Target, an ATP-binding protein from Eubacteriales: MEELRIDASMENVDRLISILDERLEAVDCPMKTQLQLDVAVEEVFGNICQYAYGQAPGEAIVRMNITEQEANITFIDEGAPFNPLEKEEPDVEMEAMSENVGGLGIFMVKESMDAVTYEYNDGKNHLTIVKYLM

Starting design, a 77-residue minibinder: SKRDEFFKRLRDADDEVLEEIVEKAAEAYLSRTALASRSIRDLLREVVKEALRKIVKRLKKKAEEEEEEEEEEEEDD

Backbone model:
Amino acid sequence: MEELRIDASMENVDRLISILDERLEAVDCPMKTQLQLDVAVEEVFGNICQYAYGQAPGEAIVRMNITEQEANITFIDEGAPFNPLEKEEPDVEMEAMSENVGGLGIFMVKESMDAVTYEYNDGKNHLTIVKYLM
Amino acid sequence: SKRDEFFKRLRDADDEVLEEIVEKAAEAYLSRTALASRSIRDLLREVVKEALRKIVKRLKKKAEEEEEEEEEEEEDD
Repeated sequence: MEELRIDASMENVDRLISILDERLEAVDCPMKTQLQLDVAVEEVFGNICQYAYGQAPGEAIVRMNITEQEANITFIDEGAPFNPLEKEEPDVEMEAMSENVGGLGIFMVKESMDAVTYEYNDGKNHLTIVKYLM
Repeated sequence: SKRDEFFKRLRDADDEVLEEIVEKAAEAYLSRTALASRSIRDLLREVVKEALRKIVKRLKKKAEEEEEEEEEEEEDD
């Protein structure tokens, strides 16, 4: 299991995706599945950058447990409680009609991952995505 | 409302209109994502479209179900 402490800033998205890609390639992850995970990680990390700390600086912790059978990735931040999974489909449906796709991300994550879960405890948001690699 | 207008569009949509909605959403996503400059763009587009098609079809089914429920509830309006 790897743990990465990274500033919650959009300029770090490329670094995070590069680390993810390297780990997935090491277990021969299919390219389609790798792209699904890339999309999910960008969306989840982007939400932390946008919402967790307002305009103040902050960190995210990303834990990756990637095996030949599964990718299990948990995002942890110390920001205000925010569960993106609580969005109802009607709200996302409204955003899907606009050219602003910022709200579509969580639904693409839910659709492409095998599990997505959220927990808030001890002042920290935890969001976990799971994708089977077989 | 904008939601109601979107749901009417989904209920009335045939497969060609649904695909048009998916195409517009996918192009908007590709124009904003950092992944588009790093990845095989054609494959990324297809991955995004596949997810969006499932989402759009589920929204259409939900819109149809809500219309049926509203008709049953609005008999005296």

The site combines target helices, carrying Ile17, Leu35, Glu42 and Met108, with a loop around Glu89 and Glu93. Every structure and outcome here is computed by a model, not measured. Each mutant is built on the incumbent, the best design so far. Swapped residues are the binder's, and the residues they touch are the target's.

## Mutant 1

Ala51, in binder helix 3, rests against target Met108. Give a verdict on Ala51Lys: tighter, looser, or same binding?

Prediction: Much looser. The model finds no reliable pose. A long, charged side chain probably fits poorly beside nonpolar Met108.

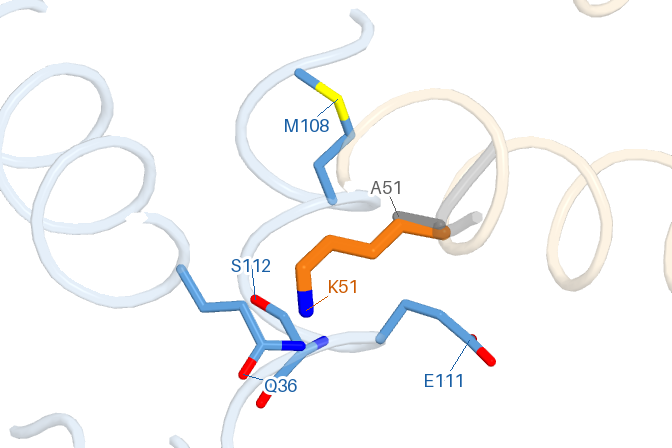
Ala51Lys on the incumbent's pose, old side chain gray and new orange, with target Gln36, Met108, Glu111 and Ser112 blue. Each close-up shows one of several predicted models, with close polar atoms joined by dashes; the description keeps to bonds found in a majority of the models.

## Mutant 2

True or false: Ala51Arg, at the same Met108 contact, would outperform the incumbent in binding the target.

Prediction: False, it would fall far short. Again no dependable pose emerges, suggesting that positive charge is unwelcome despite nearby target Glu111.

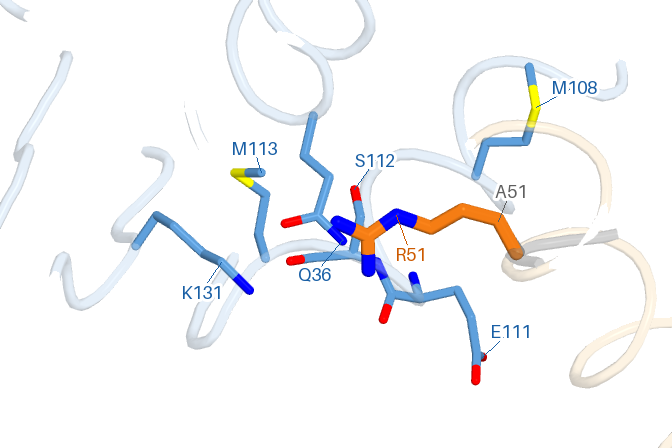
Ala51Arg on the incumbent's pose, with target Met108, Glu111 and Ser112.

## Mutant 3

Phe7 and Arg9, in helix 1, lack steady partners, while Ala51 touches Met108. Does Phe7Tyr+Arg9Tyr+Ala51Phe compromise recognition of the target?

Prediction: No, recognition is about the same. Tyr7 hydrogen-bonds to Glu89, Tyr9 meets Met94, and Phe51 reaches Gln36, Val39, Met108 and Ser112, while binder Leu52 loses Met108. In this combination, position 51 apparently tolerates uncharged bulk.

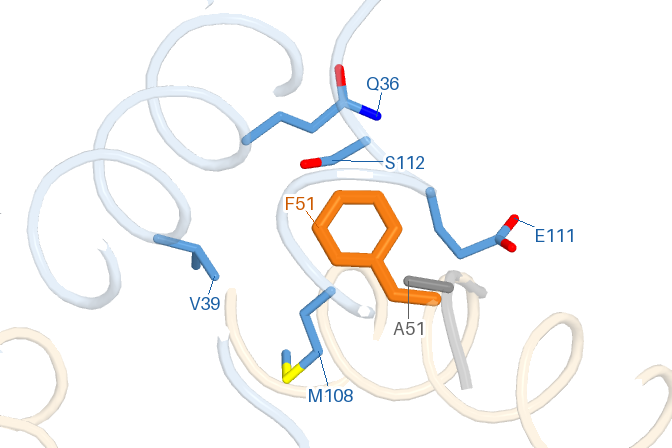
Ala51Phe with target Gln36, Val39, Met108 and Ser112.

## Mutant 4

Phe6, in helix 1, lies against Glu93 and Met97. Is binding tighter, looser, or the same with Phe6Gln?

Prediction: About the same. Gln6 hydrogen-bonds to the backbone of Pro90, Val92 and Glu93, perhaps offsetting the lost aromatic packing.

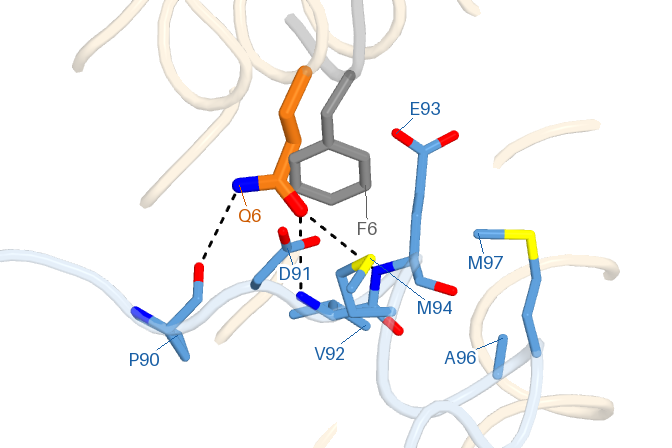
Phe6Gln with target Pro90, Val92, Glu93 and Met97.

## Mutant 5

Tyr29, in helix 2, hydrogen-bonds to Glu42 and touches Val101 and Met108. True or false: Tyr29Gln would outbind the incumbent.

Prediction: False, the two would roughly tie. Gln29 keeps only the Met108 contact, so the ring and its hydrogen bond seem dispensable.

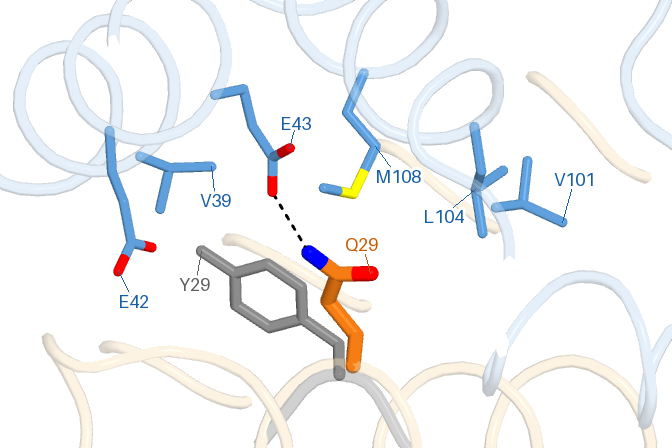
Tyr29Gln with target Glu42, Val101 and Met108.

## Mutant 6

Ser39, in the binder loop before helix 3, grazes target Leu35. Does Ser39Leu compromise recognition?

Prediction: Yes, recognition suffers. Leu39 finds no steady partner, and binder Arg38 loses Ile17 and Ser18. The larger side chain may unsettle the loop.

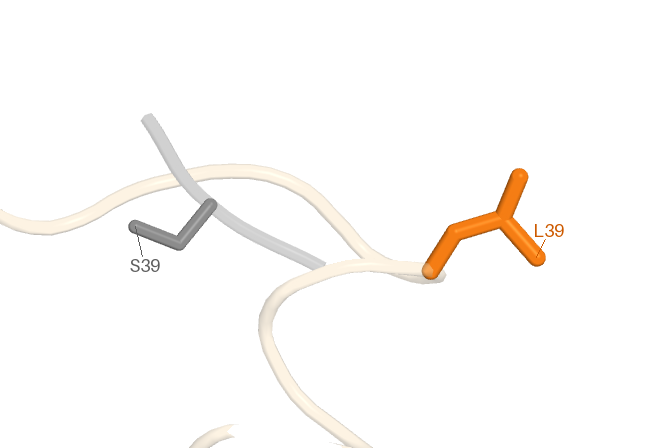
Ser39Leu, with the incumbent laid onto the mutant's pose.

## Mutant 7

Phe6Ser removes the ring that touches Glu93 and Met97. Give a verdict: tighter, looser, or same binding?

Prediction: About the same. Ser6 hydrogen-bonds to Asp91. With glutamine also tolerated, this position appears not to need a hydrophobic residue.

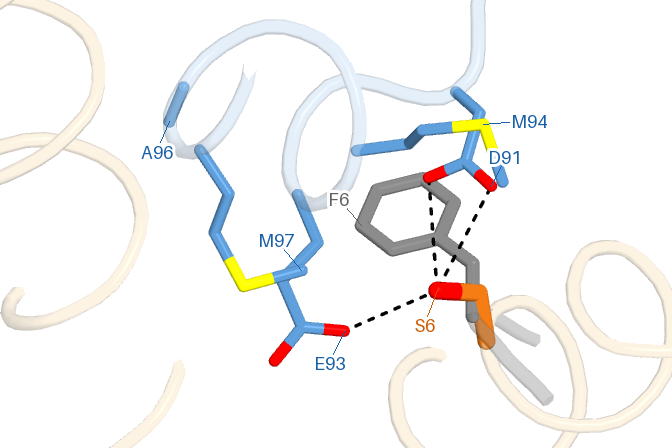
Phe6Ser with target Asp91, Glu93 and Met97.

## Mutant 8

Tyr29Arg replaces the tyrosine that meets Glu42, Val101 and Met108. True or false: this mutant would outperform the incumbent.

Prediction: False, it would do far worse. The model cannot place the binder reliably. Since neutral glutamine is tolerated, arginine's charge or reach may conflict with the nonpolar neighbors.

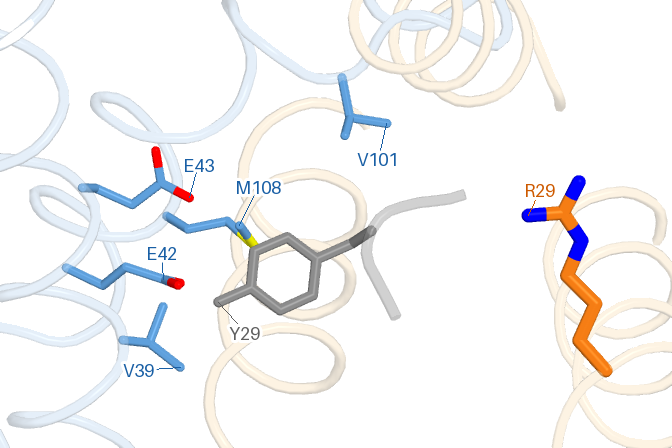
Tyr29Arg on the incumbent's pose, with target Glu42, Val101 and Met108.

## Mutant 9

Binder Arg3 touches Met94, loop residue Leu35 nestles among Ile17, Asp38, Val39 and Glu42, and Val48 skims Val39 and Met108. Does Arg3Met+Leu35Gln+Val48Met compromise recognition?

Prediction: Yes, severely. No trustworthy pose remains. Making the well-packed leucine polar is a plausible cause, although that swap is not tested alone.

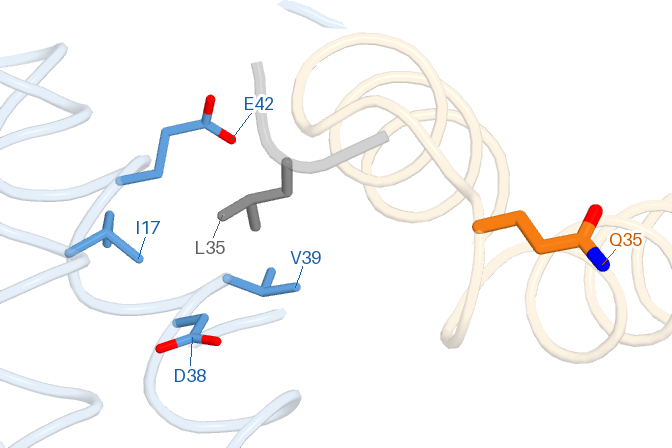
Leu35Gln on the incumbent's pose, with target Ile17, Asp38, Val39 and Glu42.

## Mutant 10

Phe7 and Arg9 have no lasting contacts, and Ser39 just reaches target Leu35. Is binding tighter, looser, or the same with Phe7Asn+Arg9Val+Ser39Ile?

Prediction: Much looser. Val9 meets Met94, Ile39 leans on target Leu35, and Asn7 has no steady partner. These contacts do not explain the drop.

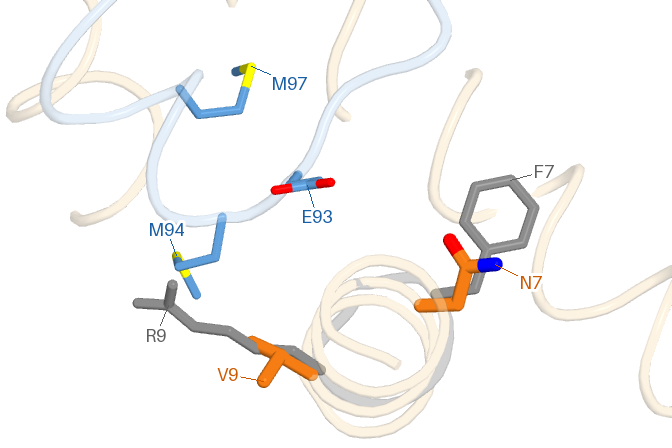
Arg9Val and Phe7Asn with target Glu93, Met94 and Met97.

## Mutant 11

Val47, in helix 3, sits against target Leu35 and Gln36. True or false: Val47Leu would outbind the incumbent.

Prediction: False, it would underperform. Leu47 trades Gln36 for target Lys32, while binder Leu35 loses Glu42 and binder Arg38 loses Ile17. The extra carbon may nudge the binder out of register.

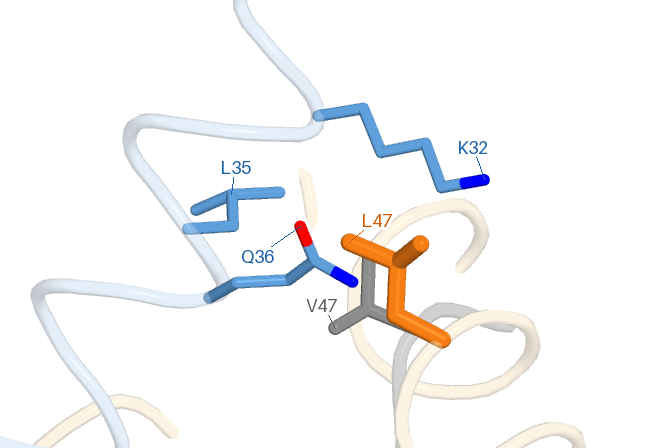
Val47Leu with target Lys32, Leu35 and Gln36.

## Mutant 12

Binder Arg3 touches Met94, binder Leu35 fills the patch around Ile17 and Val39, and Leu44 brushes target Leu35 and Val39. Does Arg3Lys+Leu35Arg+Leu44Arg compromise recognition?

Prediction: Yes, greatly. Arg44 forms a salt bridge with Glu42, but binder Thr33 and Ala34 lose their hydrogen bonds to it. Arg35 only grazes Asp14, and Lys3 skims the target loop. Lost leucine packing probably contributes.

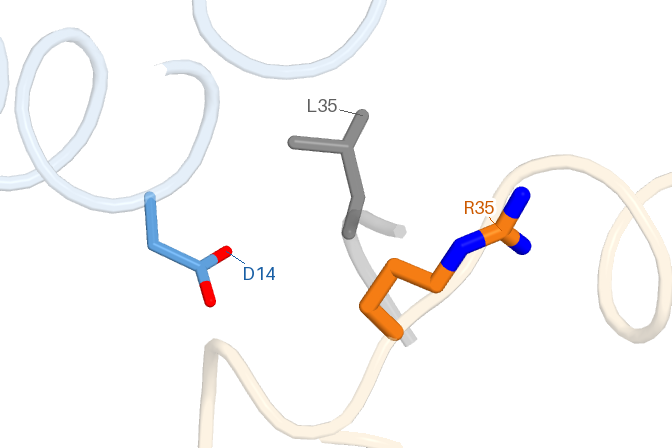
Leu35Arg with target Asp14, the incumbent laid onto the mutant's pose.

## Mutant 13

Arg32, ending helix 2, lightly touches Glu99 and Val101. Give a verdict on Arg32Lys: tighter, looser, or same binding?

Prediction: Tighter, and this mutant replaces the starting design as incumbent. The lysine hydrogen-bonds to the Glu99 backbone, and binder Arg3 takes over from Arg58 in a salt bridge with target Glu89. The slimmer cation may fit better here.

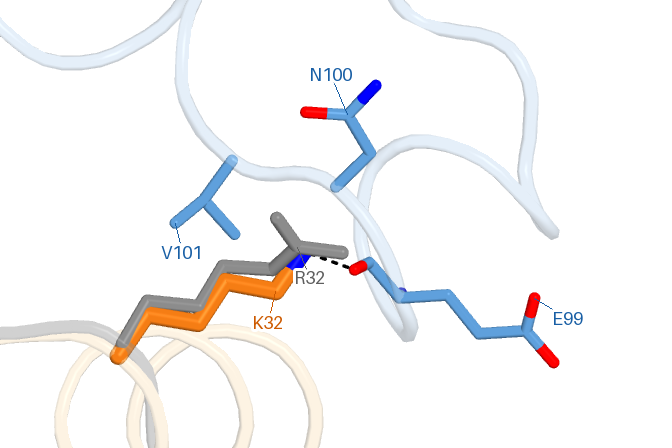
Arg32Lys with target Glu99, Asn100 and Val101.

## Mutant 14

Lys2 now touches Glu93, the Ala34 backbone hydrogen-bonds to Glu42, and terminal Asp77 has no steady partner. True or false: Lys2Ser+Ala34Leu+Asp77Asn would outperform the incumbent.

Prediction: False, it would bind less well. Leu34 keeps the backbone bond and adds Val13, Ser2 merely brushes Met94, and Asn77 stays free. Losing the lysine beside the acidic target loop may matter, but no swap is isolated.

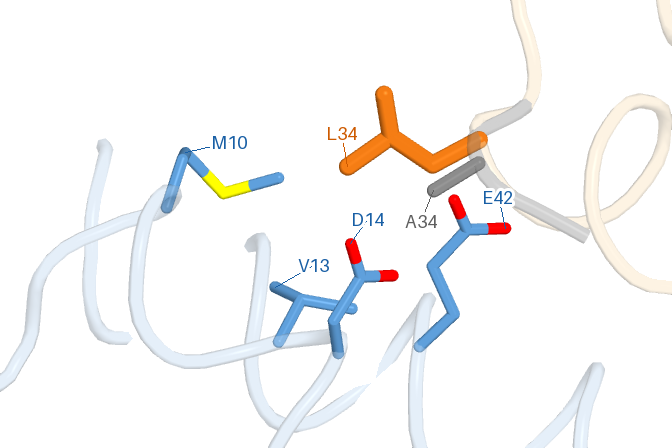
Ala34Leu with target Met10, Val13, Asp14 and Glu42.

## Mutant 15

Asp4 makes no lasting contact, Lys24 grazes Ser98, and Ile40 skims target Leu35. Does Asp4Glu+Lys24Phe+Ile40Leu compromise recognition?

Prediction: Yes, severely. The model settles on no convincing pose, which the faint original contacts do not explain.

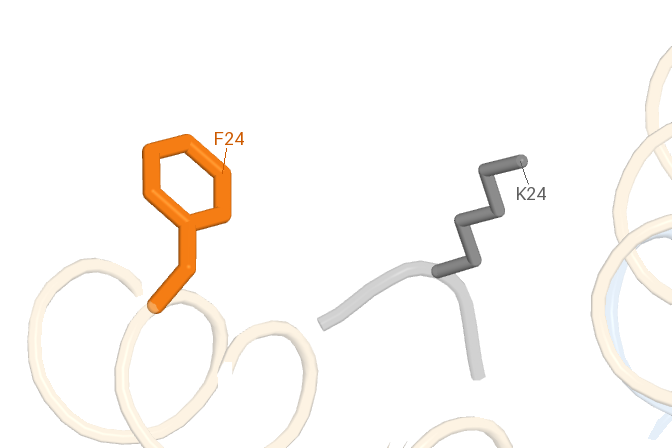
Lys24Phe laid onto the incumbent's pose.

## Mutant 16

The Ala34 backbone bonds to Glu42, Ala51 touches Met108, and Lys54 lies against Glu111. Is binding tighter, looser, or the same with Ala34Leu+Ala51Ile+Lys54Gly?

Prediction: Tighter, and all three swaps join the incumbent. Leu34 adds Val13, Ile51 spans Met108, Glu111 and Ser112, and Gly54 scarcely reaches Glu111. Added nonpolar packing plausibly helps, though the credit belongs to the set.

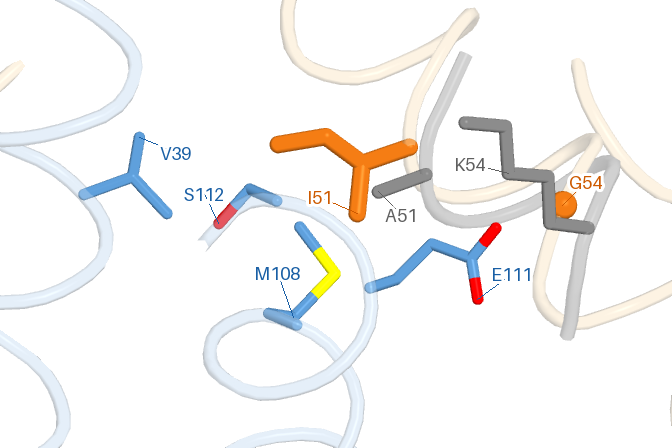
Ala51Ile and Lys54Gly with target Val39, Met108, Glu111 and Ser112.

## Mutant 17

Ile40, in the binder loop, now has no steady partner. True or false: Ile40His would outbind the incumbent.

Prediction: True, it would, and the swap is kept. His40 settles against Met31, where its flat ring may suit the flexible, sulfur-containing side chain.

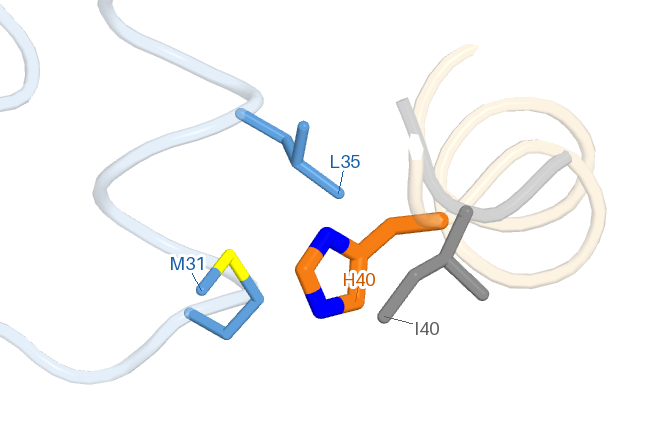
Ile40His with target Met31 and Leu35.

## Mutant 18

Leu43, in helix 3, contacts target Met31 and Leu35. Does Leu43Phe compromise recognition?

Prediction: No, recognition is essentially unaffected, and leucine stays. Phe43 keeps both partners and adds target Lys32, while binder Tyr29 loses Glu43. Either hydrophobic side chain seems adequate.

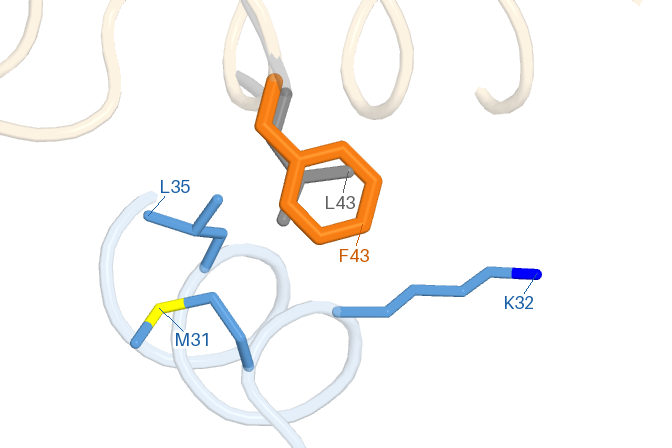
Leu43Phe with target Met31, Lys32 and Leu35.

## What this target wants

The best design carries Arg32Lys+Ala34Leu+Ile40His+Ala51Ile+Lys54Gly and is predicted to bind far better than the start, with a confidently modelled interface.

Final design: SKRDEFFKRLRDADDEVLEEIVEKAAEAYLSKTLLASRSHRDLLREVVKEILRGIVKRLKKKAEEEEEEEEEEEEDD

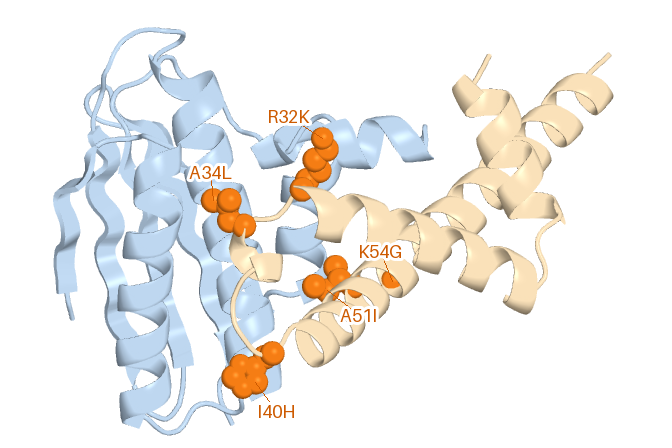
The final complex, target pale blue and binder pale orange, with changed side chains as orange spheres.

The predictions favor a nonpolar face on binder helix 3: Leu43 and Val47 against target Leu35, and Ile51, Leu52 and Ile55 around target Met108. Salt bridges flank it, from binder Glu50, Arg58 and Lys62 to target Lys32, Glu111 and Glu89, respectively.

They also favor lysine at binder position 32, histidine at 40 and a well-seated loop between them. There, Thr33 and the Leu34 backbone hydrogen-bond to target Glu42, binder Leu35 covers target Ile17 and Val39, and Arg38 pairs with target Asp14 and Asp21.

Binder positions 6 and 29 tolerate neutral polar swaps. The predictions disfavor positive charge at 51, arginine at 29, and leucine at 39 or 47. Polar or charged replacements for binder Leu35 also look risky, although that evidence comes only from combined swaps.